Designing an antibody Fv against a phosphopantetheine binding protein

The target is a phosphopantetheine binding protein, or possibly one domain of it. The site spans helices and adjoining loops, and it mixes nonpolar side chains with polar and charged ones.

Target sequence: MDSLGHDIAKLWAQHLECAEVGVDDDFFTLGGNSLSGIKIIDQVAEEYGVRLSVRDFYLAQTPARVAALIEQGRAAA

Starting Fv: VH: EVQLVQSGAEVKKPGSSVKVSCKASGYTISEYLSHWVRQAPGQSLEWIGYIYPGAGKLDYNQKFKNRATLTVDNPTNTAYMELSSLRSEDTAFYYCVNEDVNGDYWGQGTLVTVSS VL: DIQLTQSPSTLSASVGDRVTITCRASESISDYGYIEITWFQQKPGKAPKLLMYANDKLQSGVPSRFSGSGSGTEFTLTISSLQPDDFATYYCQQSDWLRLSFGQGTKVEVK

Computed backbone of the complex, before any changes:
């Protein structure tokens, strides 16, 4: 079982101040904005060594899709 | 296959309104973010705003905020851009745009001509 | 909002030339702390086509002769060896989160 999607969902929960976030929950539906999005991008870069572009981040929309982007970036490195 | 088909060209008088439609096929338009962009003949691109109905998000370029209205009709899978209080400077091609990881999908453009 | 200014406005070039187009932003910091530039190509009577995003990421299906670079307020699109298909108008675009702005365009035409 890949736990990265769940770890990313925890980042959604932390930065959006939500009690629980599913791996398929939409960032914007949960109240995400530019500030929370930037903080998540920065934290992902710090923790996983992958800096996501803003475009890739908002098109991904969900923790599961962001986790897939992180894995693509780690594999390319 | 994703496709955006826009309504036909319009000729309008100053002071009137226009409503341009953008029918999507190949996906559910309300589940994605849609931009509207215009381009006066021979001029640059200008952003009007976006709508993301599934997330309840909507925003406008400040220039258009009091005159533009973006909506989506789910039963017809169609986005609309309405521009009121038309002026000759509003003469332009109007485009709907859907951003995607595989590139952007643009409608074919709708020429709106405003003349007295 | 961020304004984008492209230079030159028109560029005359021959097939095989190296072409460089510059996009300058009115400020170095957006609402989220940096600027990302997207580049489009547009031919007469056609909608713009995405070439590059995130300053230097090549869109799938775009020839590798196109490259992007830059940071801060200054960004460039380079065509390493101009081809006949590359005569077009090029626009830079910036998104401040989901809000868009466009440069005024650079027309690349036959010398």
């Amino acid at each position: 079982m890949d736990s990265l999607g769940h770890d990313i969902a925890k980042l959604w929960a932390q930065h959006l101040e939500c009690a629980e976030v599913g791996v398929d929950d939409d960032f914007f539906t949960l109240g995400g904005n530019s500030l929370s999005g930037i903080k998540i991008i920065d934290q992902v870069a710090e923790e996983y060594g992958v800096r996501l572009s803003v475009r890739d981040f908002y098109l991904a929309q969900t923790p599961a899709r962001v986790a897939a982007l992180i894995e693509q970036g780690r594999a390319a490195a | 296959e994703v496709q955006l088909v826009q309504s036909g060209a319009e000729v309008k008088k100053p002071g009137s309104s226009v409503k341009v439609s953008c029918k999507a096929s190949g996906y559910t338009i309300s589940e994605y973010l849609s931009h509207w962009v215009r381009q006066a003949p021979g001029q640059s691109l200008e952003w009007i705003g976006y709508i993301y109905p599934g997330a309840g998000k909507l925003d406008y370029n400040q220039k258009f905020k009091n005159r533009a209205t973006l909506t989506v009709d789910n039963p017809t899978n169609t986005a609309y851009m309405e521009l009121s209080s038309l002026r000759s400077e509003d003469t332009a091609f109007y485009y709907c745009v859907n951003e995607d990881v595989n590139g952007d999908y643009w409608g074919q453009g709708t020429l709106v001509t405003v003349s007295s | 909002d961020i304004q984008l200014t492209q230079s030159p406005s028109t560029l005359s070039a021959s097939v095989g030339d190296r072409v460089t187009i510059t996009c300058r932003a009115s400020e170095s910091i957006s609402d989220y702390g940096y600027i990302e530039i997207t580049w489009f190509q547009q031919k007469p009577g056609k909608a713009p086509k995405l070439l590059m995003y995130a300053n230097d990421k090549l869109q799938s299906g775009v020839p590798s002769r196109f490259s992007g670079s830059g940071s801060g307020t200054e960004f460039t699109l380079t065509i390493s060896s101009l081809q006949p298909d590359d005569f077009a108008t090029y626009y830079c675009q910036q998104s401040d989160w989901l809000r868009l702005s466009f440069g005024q365009g650079t027309k690349v035409e036959v010398k």

Binder residues are marked HC (heavy chain) or LC (light chain), and numbering is sequential along each chain. Every structure and binding effect described here is computed, and none is measured. Each step makes one or more replacements in the reference, the best design so far, and is compared with it.

1. What does HC D100->F do? This CDR-H3 aspartate hydrogen-bonds to target R55 through its own backbone. Result: Predicted binding is about the same, and the reference stays. Phenylalanine keeps the bond, which suggests that the main chain matters more here than the side chain.

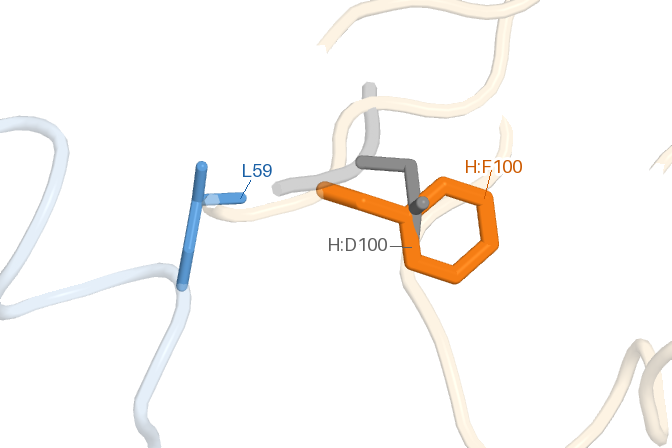
HC D100->F near target L59, with the old side chain in gray, the new one in orange and the target residue in blue. The close-ups each come from a single predicted structure, whose polar contacts are dashed; the text follows the consensus of the predictions, so the two can differ.

2. How does LC Y32->M fare? The tyrosine, in CDR-L1, rests against target I38 and V54. Result: The replacement is expected to help and enters the reference. Methionine touches the same residues, and its flexible, nonpolar chain may fit this aliphatic patch better than a rigid ring.

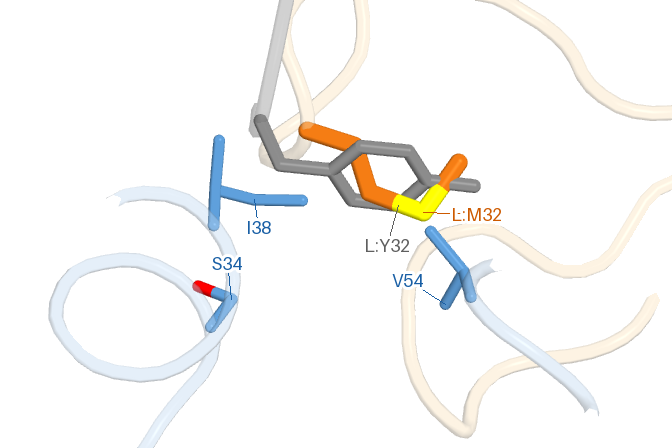
LC Y32->M with target S34, I38 and V54.

3. What follows from HC E99->P? This CDR-H3 glutamate forms a salt bridge with target R55, and both hydrogen-bonds to and lies against target Y58. Result: Proline is expected to help, so it is carried forward. It only grazes target R55, Y58 and L59, while HC K57 trades contact with target F28 for a hydrogen bond to the backbone of target G32. These contacts do not readily explain the gain, though proline may steady the loop.

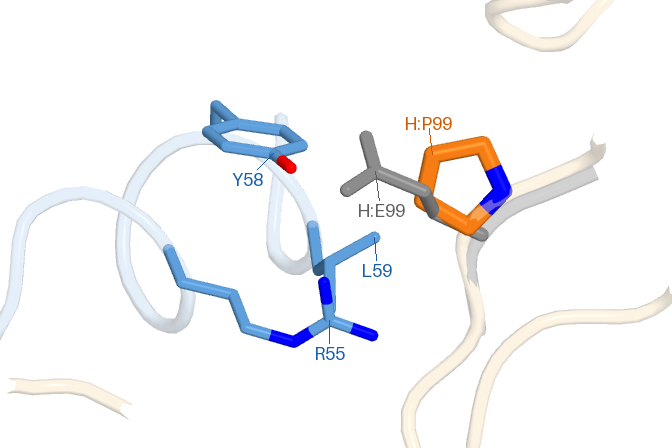
HC E99->P with target R55, Y58 and L59.

4. What happens with LC M32->D? The methionine lies against target I38 and V54. Result: This is expected to hurt, and methionine stays. Aspartate leaves both partners, and its backbone hydrogen-bonds to target R51 instead. Losing the nonpolar contact probably accounts for the cost.

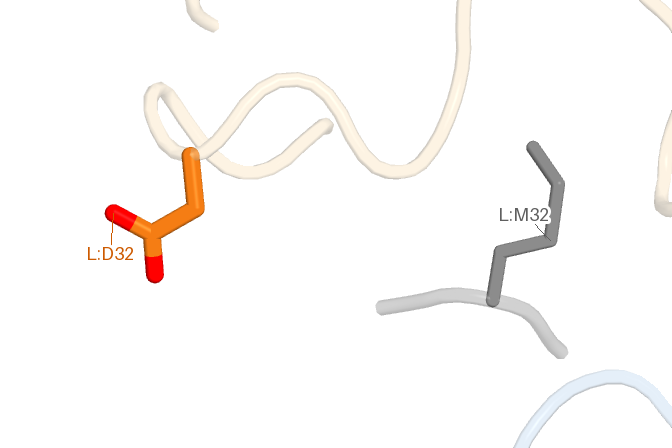
LC M32->D, with the old binder laid onto the new pose and no target residue close enough to draw.

5. What is the effect of LC L98->G? This CDR-L3 leucine sits against target F28 and Y58. Result: Glycine is expected to hurt greatly and is not kept. No reliable bound arrangement emerges. Removing the side chain likely leaves a gap beside the aromatic rings and may loosen the loop.

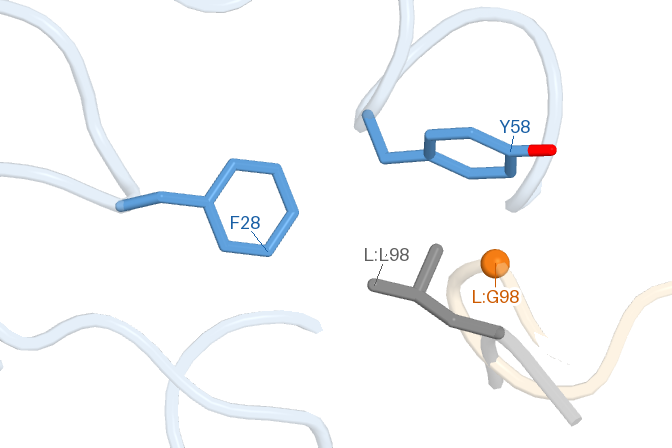
LC L98->G with target F28 and Y58.

6. How does HC G54->K compare? The glycine, in CDR-H2, just brushes target T29. Result: Little change in binding is expected, so the reference stands. Lysine makes only glancing contact with target D26 and T29, apparently gaining no useful charge pairing.

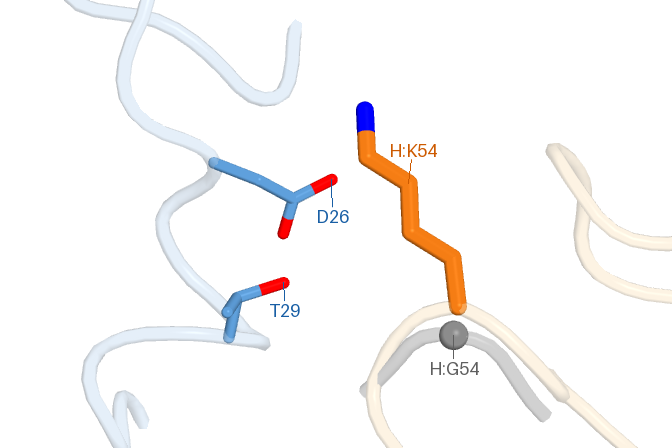
HC G54->K with target D26 and T29.

7. What does HC G103->E do? This CDR-H3 glycine has faint contact with target R55. Result: The replacement is expected to hurt and is dropped. Glutamate finds no lasting partner. Elsewhere, HC L33, HC Y52 and HC P99 gain packing, but HC K57 loses its bond to target G32, LC Y53 leaves target R55, and LC W97 leaves target G37. Adding a side chain here may shift the interface unfavorably.

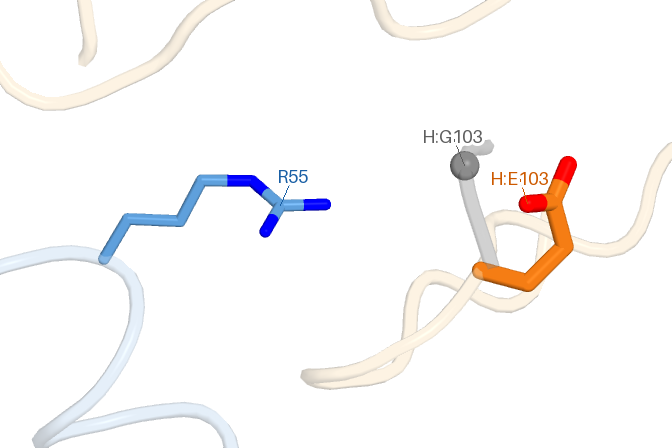
HC G103->E with target R55.

8. What comes of LC E36->N? The CDR-L1 glutamate lies against target S53 and V54 and hydrogen-bonds to the latter's backbone. Result: Asparagine is expected to hurt severely, so glutamate remains. The variant cannot be placed on the target with confidence. A shorter, neutral side chain plausibly fails to reach that backbone.

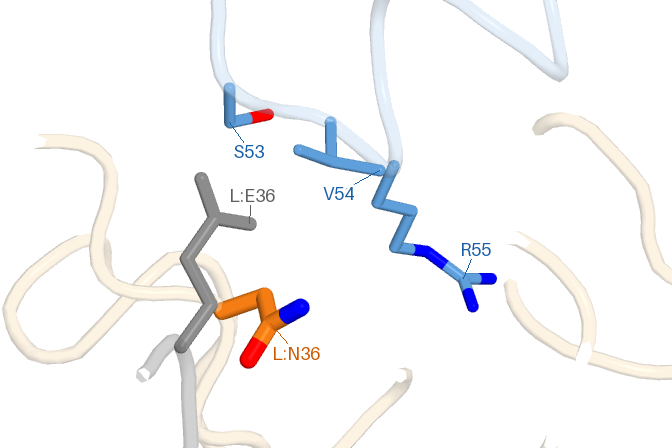
LC E36->N laid onto the earlier design's pose, with target S53, V54 and R55.

9. How does HC G54->K + HC V101->Y + LC W97->F fare? The glycine grazes target T29, and the CDR-H3 valine touches target L59. The CDR-L3 tryptophan spreads over target F27, F28, N33, S34, G37, V54 and F57. Result: Together they are expected to hurt greatly, and the reference is unchanged. Lysine meets target D26, tyrosine reaches target L59, A60 and L69, and phenylalanine covers only target F28, N33 and S34. LC E36 gains a hydrogen bond to the backbone of target R55, while HC K57 loses its bond to target G32. Lysine alone is neutral in step 6, but the loss cannot be assigned to any one replacement.

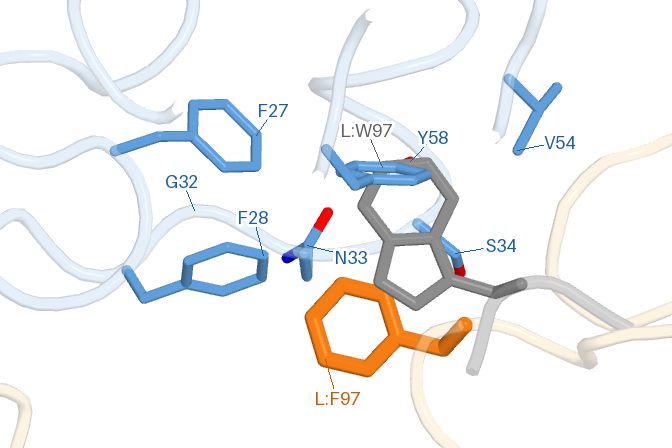
LC W97->F with target F27, F28, G32, N33, S34, V54 and Y58.

10. What about HC L33->R + HC V101->I + LC W97->L? The CDR-H1 leucine has no stable target contact, the valine touches target L59, and the tryptophan covers the patch around target F28, S34 and V54. Result: This set is expected to hurt badly and is discarded. No dependable complex is predicted. A charge near nonpolar surface or the loss of an aromatic ring could contribute, but their effects are not separated.

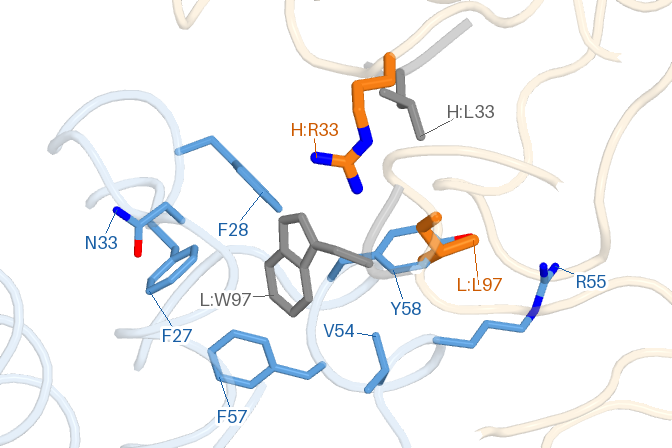
LC W97->L and HC L33->R laid onto the earlier design's pose, with target residues including F28, V54, R55 and Y58.

11. What does HC Y52->E change? This CDR-H2 tyrosine hydrogen-bonds to target D26 and Q61 and leans on target F28. Result: Tyrosine stays, because glutamate is expected to hurt greatly. The variant's position on the target is uncertain. Glutamate lacks a ring to set against target F28 and may repel target D26.

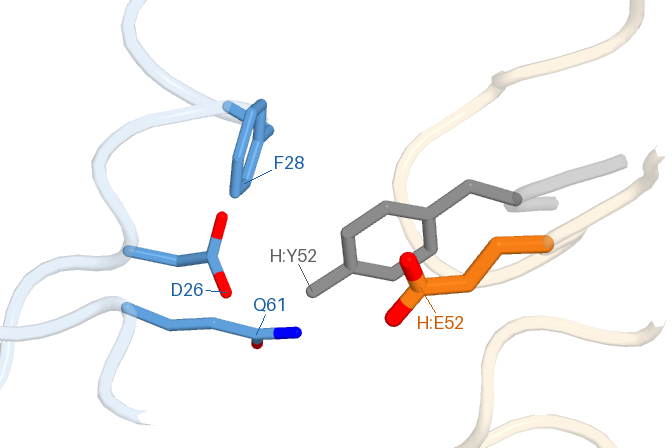
HC Y52->E with target D26, F28 and Q61.

12. What happens with HC D104->S? This CDR-H3 aspartate forms a salt bridge with target R55. Result: Serine is expected to hurt by a wide margin and is not adopted. It scarcely reaches the arginine, although HC L33 gains contact with target Y58 and HC K57 with target F28. The charge pair probably matters more than that added packing.

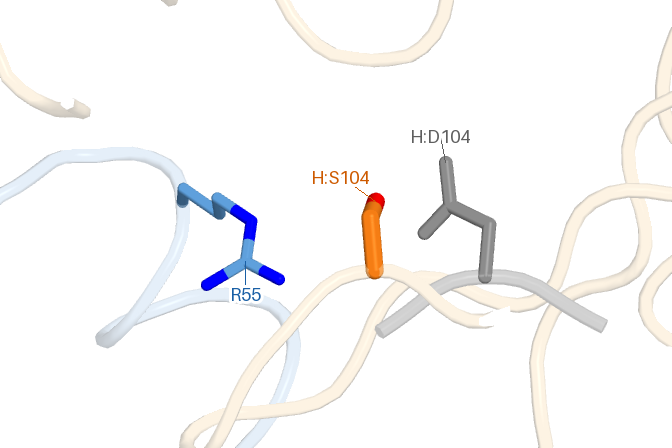
HC D104->S with target R55.

13. How does HC L33->W + HC D100->G + LC W97->F compare? The leucine has no lasting partner, and the aspartate's backbone bonds to target R55. The LC tryptophan covers the patch around target F28, S34 and V54. Result: The combination is expected to help and becomes the reference. HC W33 lies against target F28, Y58 and L59, HC G100 keeps the backbone bond, and LC F97 meets target F28, G32, N33, S34 and Y58. HC Y32 gains contact with target Q61, while HC K57, HC V101 and LC M32 lose target G32, L59 and V54, respectively. The new HC ring may complement the smaller LC ring, which would fit the contrast with step 9, but no single replacement can be credited.

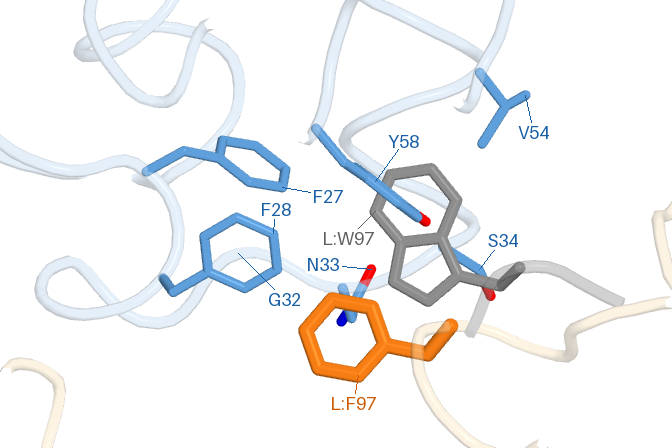
LC W97->F with target F27, F28, G32, N33, S34, V54 and Y58.

14. What follows from HC Y52->I + HC G54->T + LC D96->S? The tyrosine bonds to target D26 and Q61 and touches target F28. The glycine brushes target T29, and the CDR-L3 aspartate brushes target S34. Result: These are expected to hurt greatly, and none is kept. No convincing bound structure emerges. Losing the tyrosine is a plausible cause, given step 11, though the other replacements may contribute.

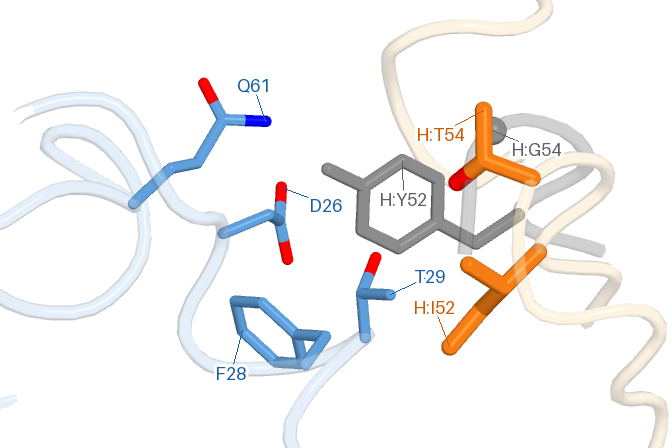
HC Y52->I and HC G54->T laid onto the earlier design's pose, with target D26, F28, T29 and Q61.

15. What does LC M32->D do in the current reference? The methionine now touches only target I38. Result: Binding is expected to stay about level, and methionine is retained. Aspartate also rests against target I38. With the target V54 contact already gone, there may be less to lose than in step 4, so a replacement's effect can depend on the rest of the design.

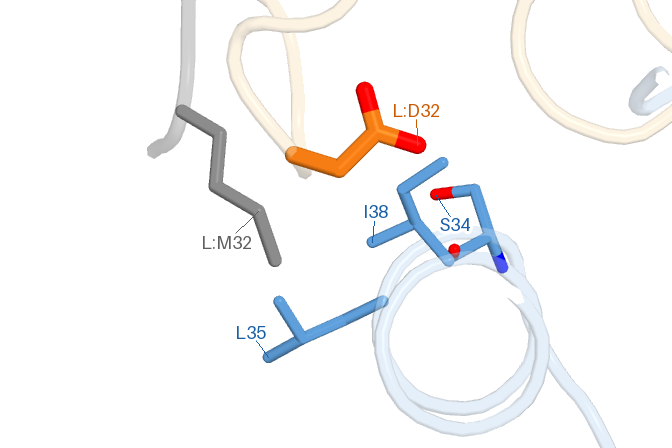
LC M32->D with target S34, L35 and I38, the old binder laid onto the new pose.

The best design overall comes from step 13 and carries HC L33->W + HC E99->P + HC D100->G + LC Y32->M + LC W97->F. It is predicted to bind far better than the starting Fv, with moderate confidence in the modelled interface.

Final Fv: VH: EVQLVQSGAEVKKPGSSVKVSCKASGYTISEYWSHWVRQAPGQSLEWIGYIYPGAGKLDYNQKFKNRATLTVDNPTNTAYMELSSLRSEDTAFYYCVNPGVNGDYWGQGTLVTVSS VL: DIQLTQSPSTLSASVGDRVTITCRASESISDMGYIEITWFQQKPGKAPKLLMYANDKLQSGVPSRFSGSGSGTEFTLTISSLQPDDFATYYCQQSDFLRLSFGQGTKVEVK

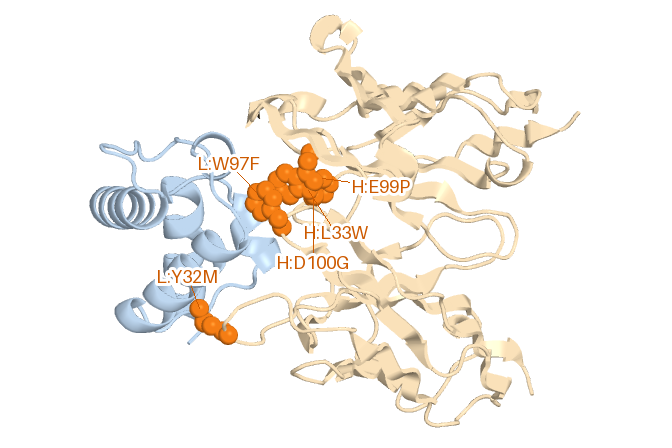
The whole final complex, with the target in pale blue, the binder in pale orange and the side chains that differ from the start as orange spheres.

The predictions favor a binder that covers target F28, Y58 and L59 with aromatic and aliphatic side chains. LC L98 appears central to this, and HC W33 and LC F97 are favored as a set with HC G100. Around that nonpolar core, they favor specific polar partners: tyrosine at HC 52 for target D26 and Q61, aspartate at HC 104 for target R55, and glutamate at LC 36 for the backbone of target V54.

Proline is preferred to glutamate at HC 99, and methionine to tyrosine at LC 32 beside target I38. HC 100 seems to work through its backbone and tolerates different side chains. The predictions argue against removing the LC 98 side chain, giving up the HC 52 tyrosine, or exchanging the acids at HC 104 and LC 36 for shorter neutral residues. They also disfavor glutamate at HC 103, even with the positive charge of target R55 nearby.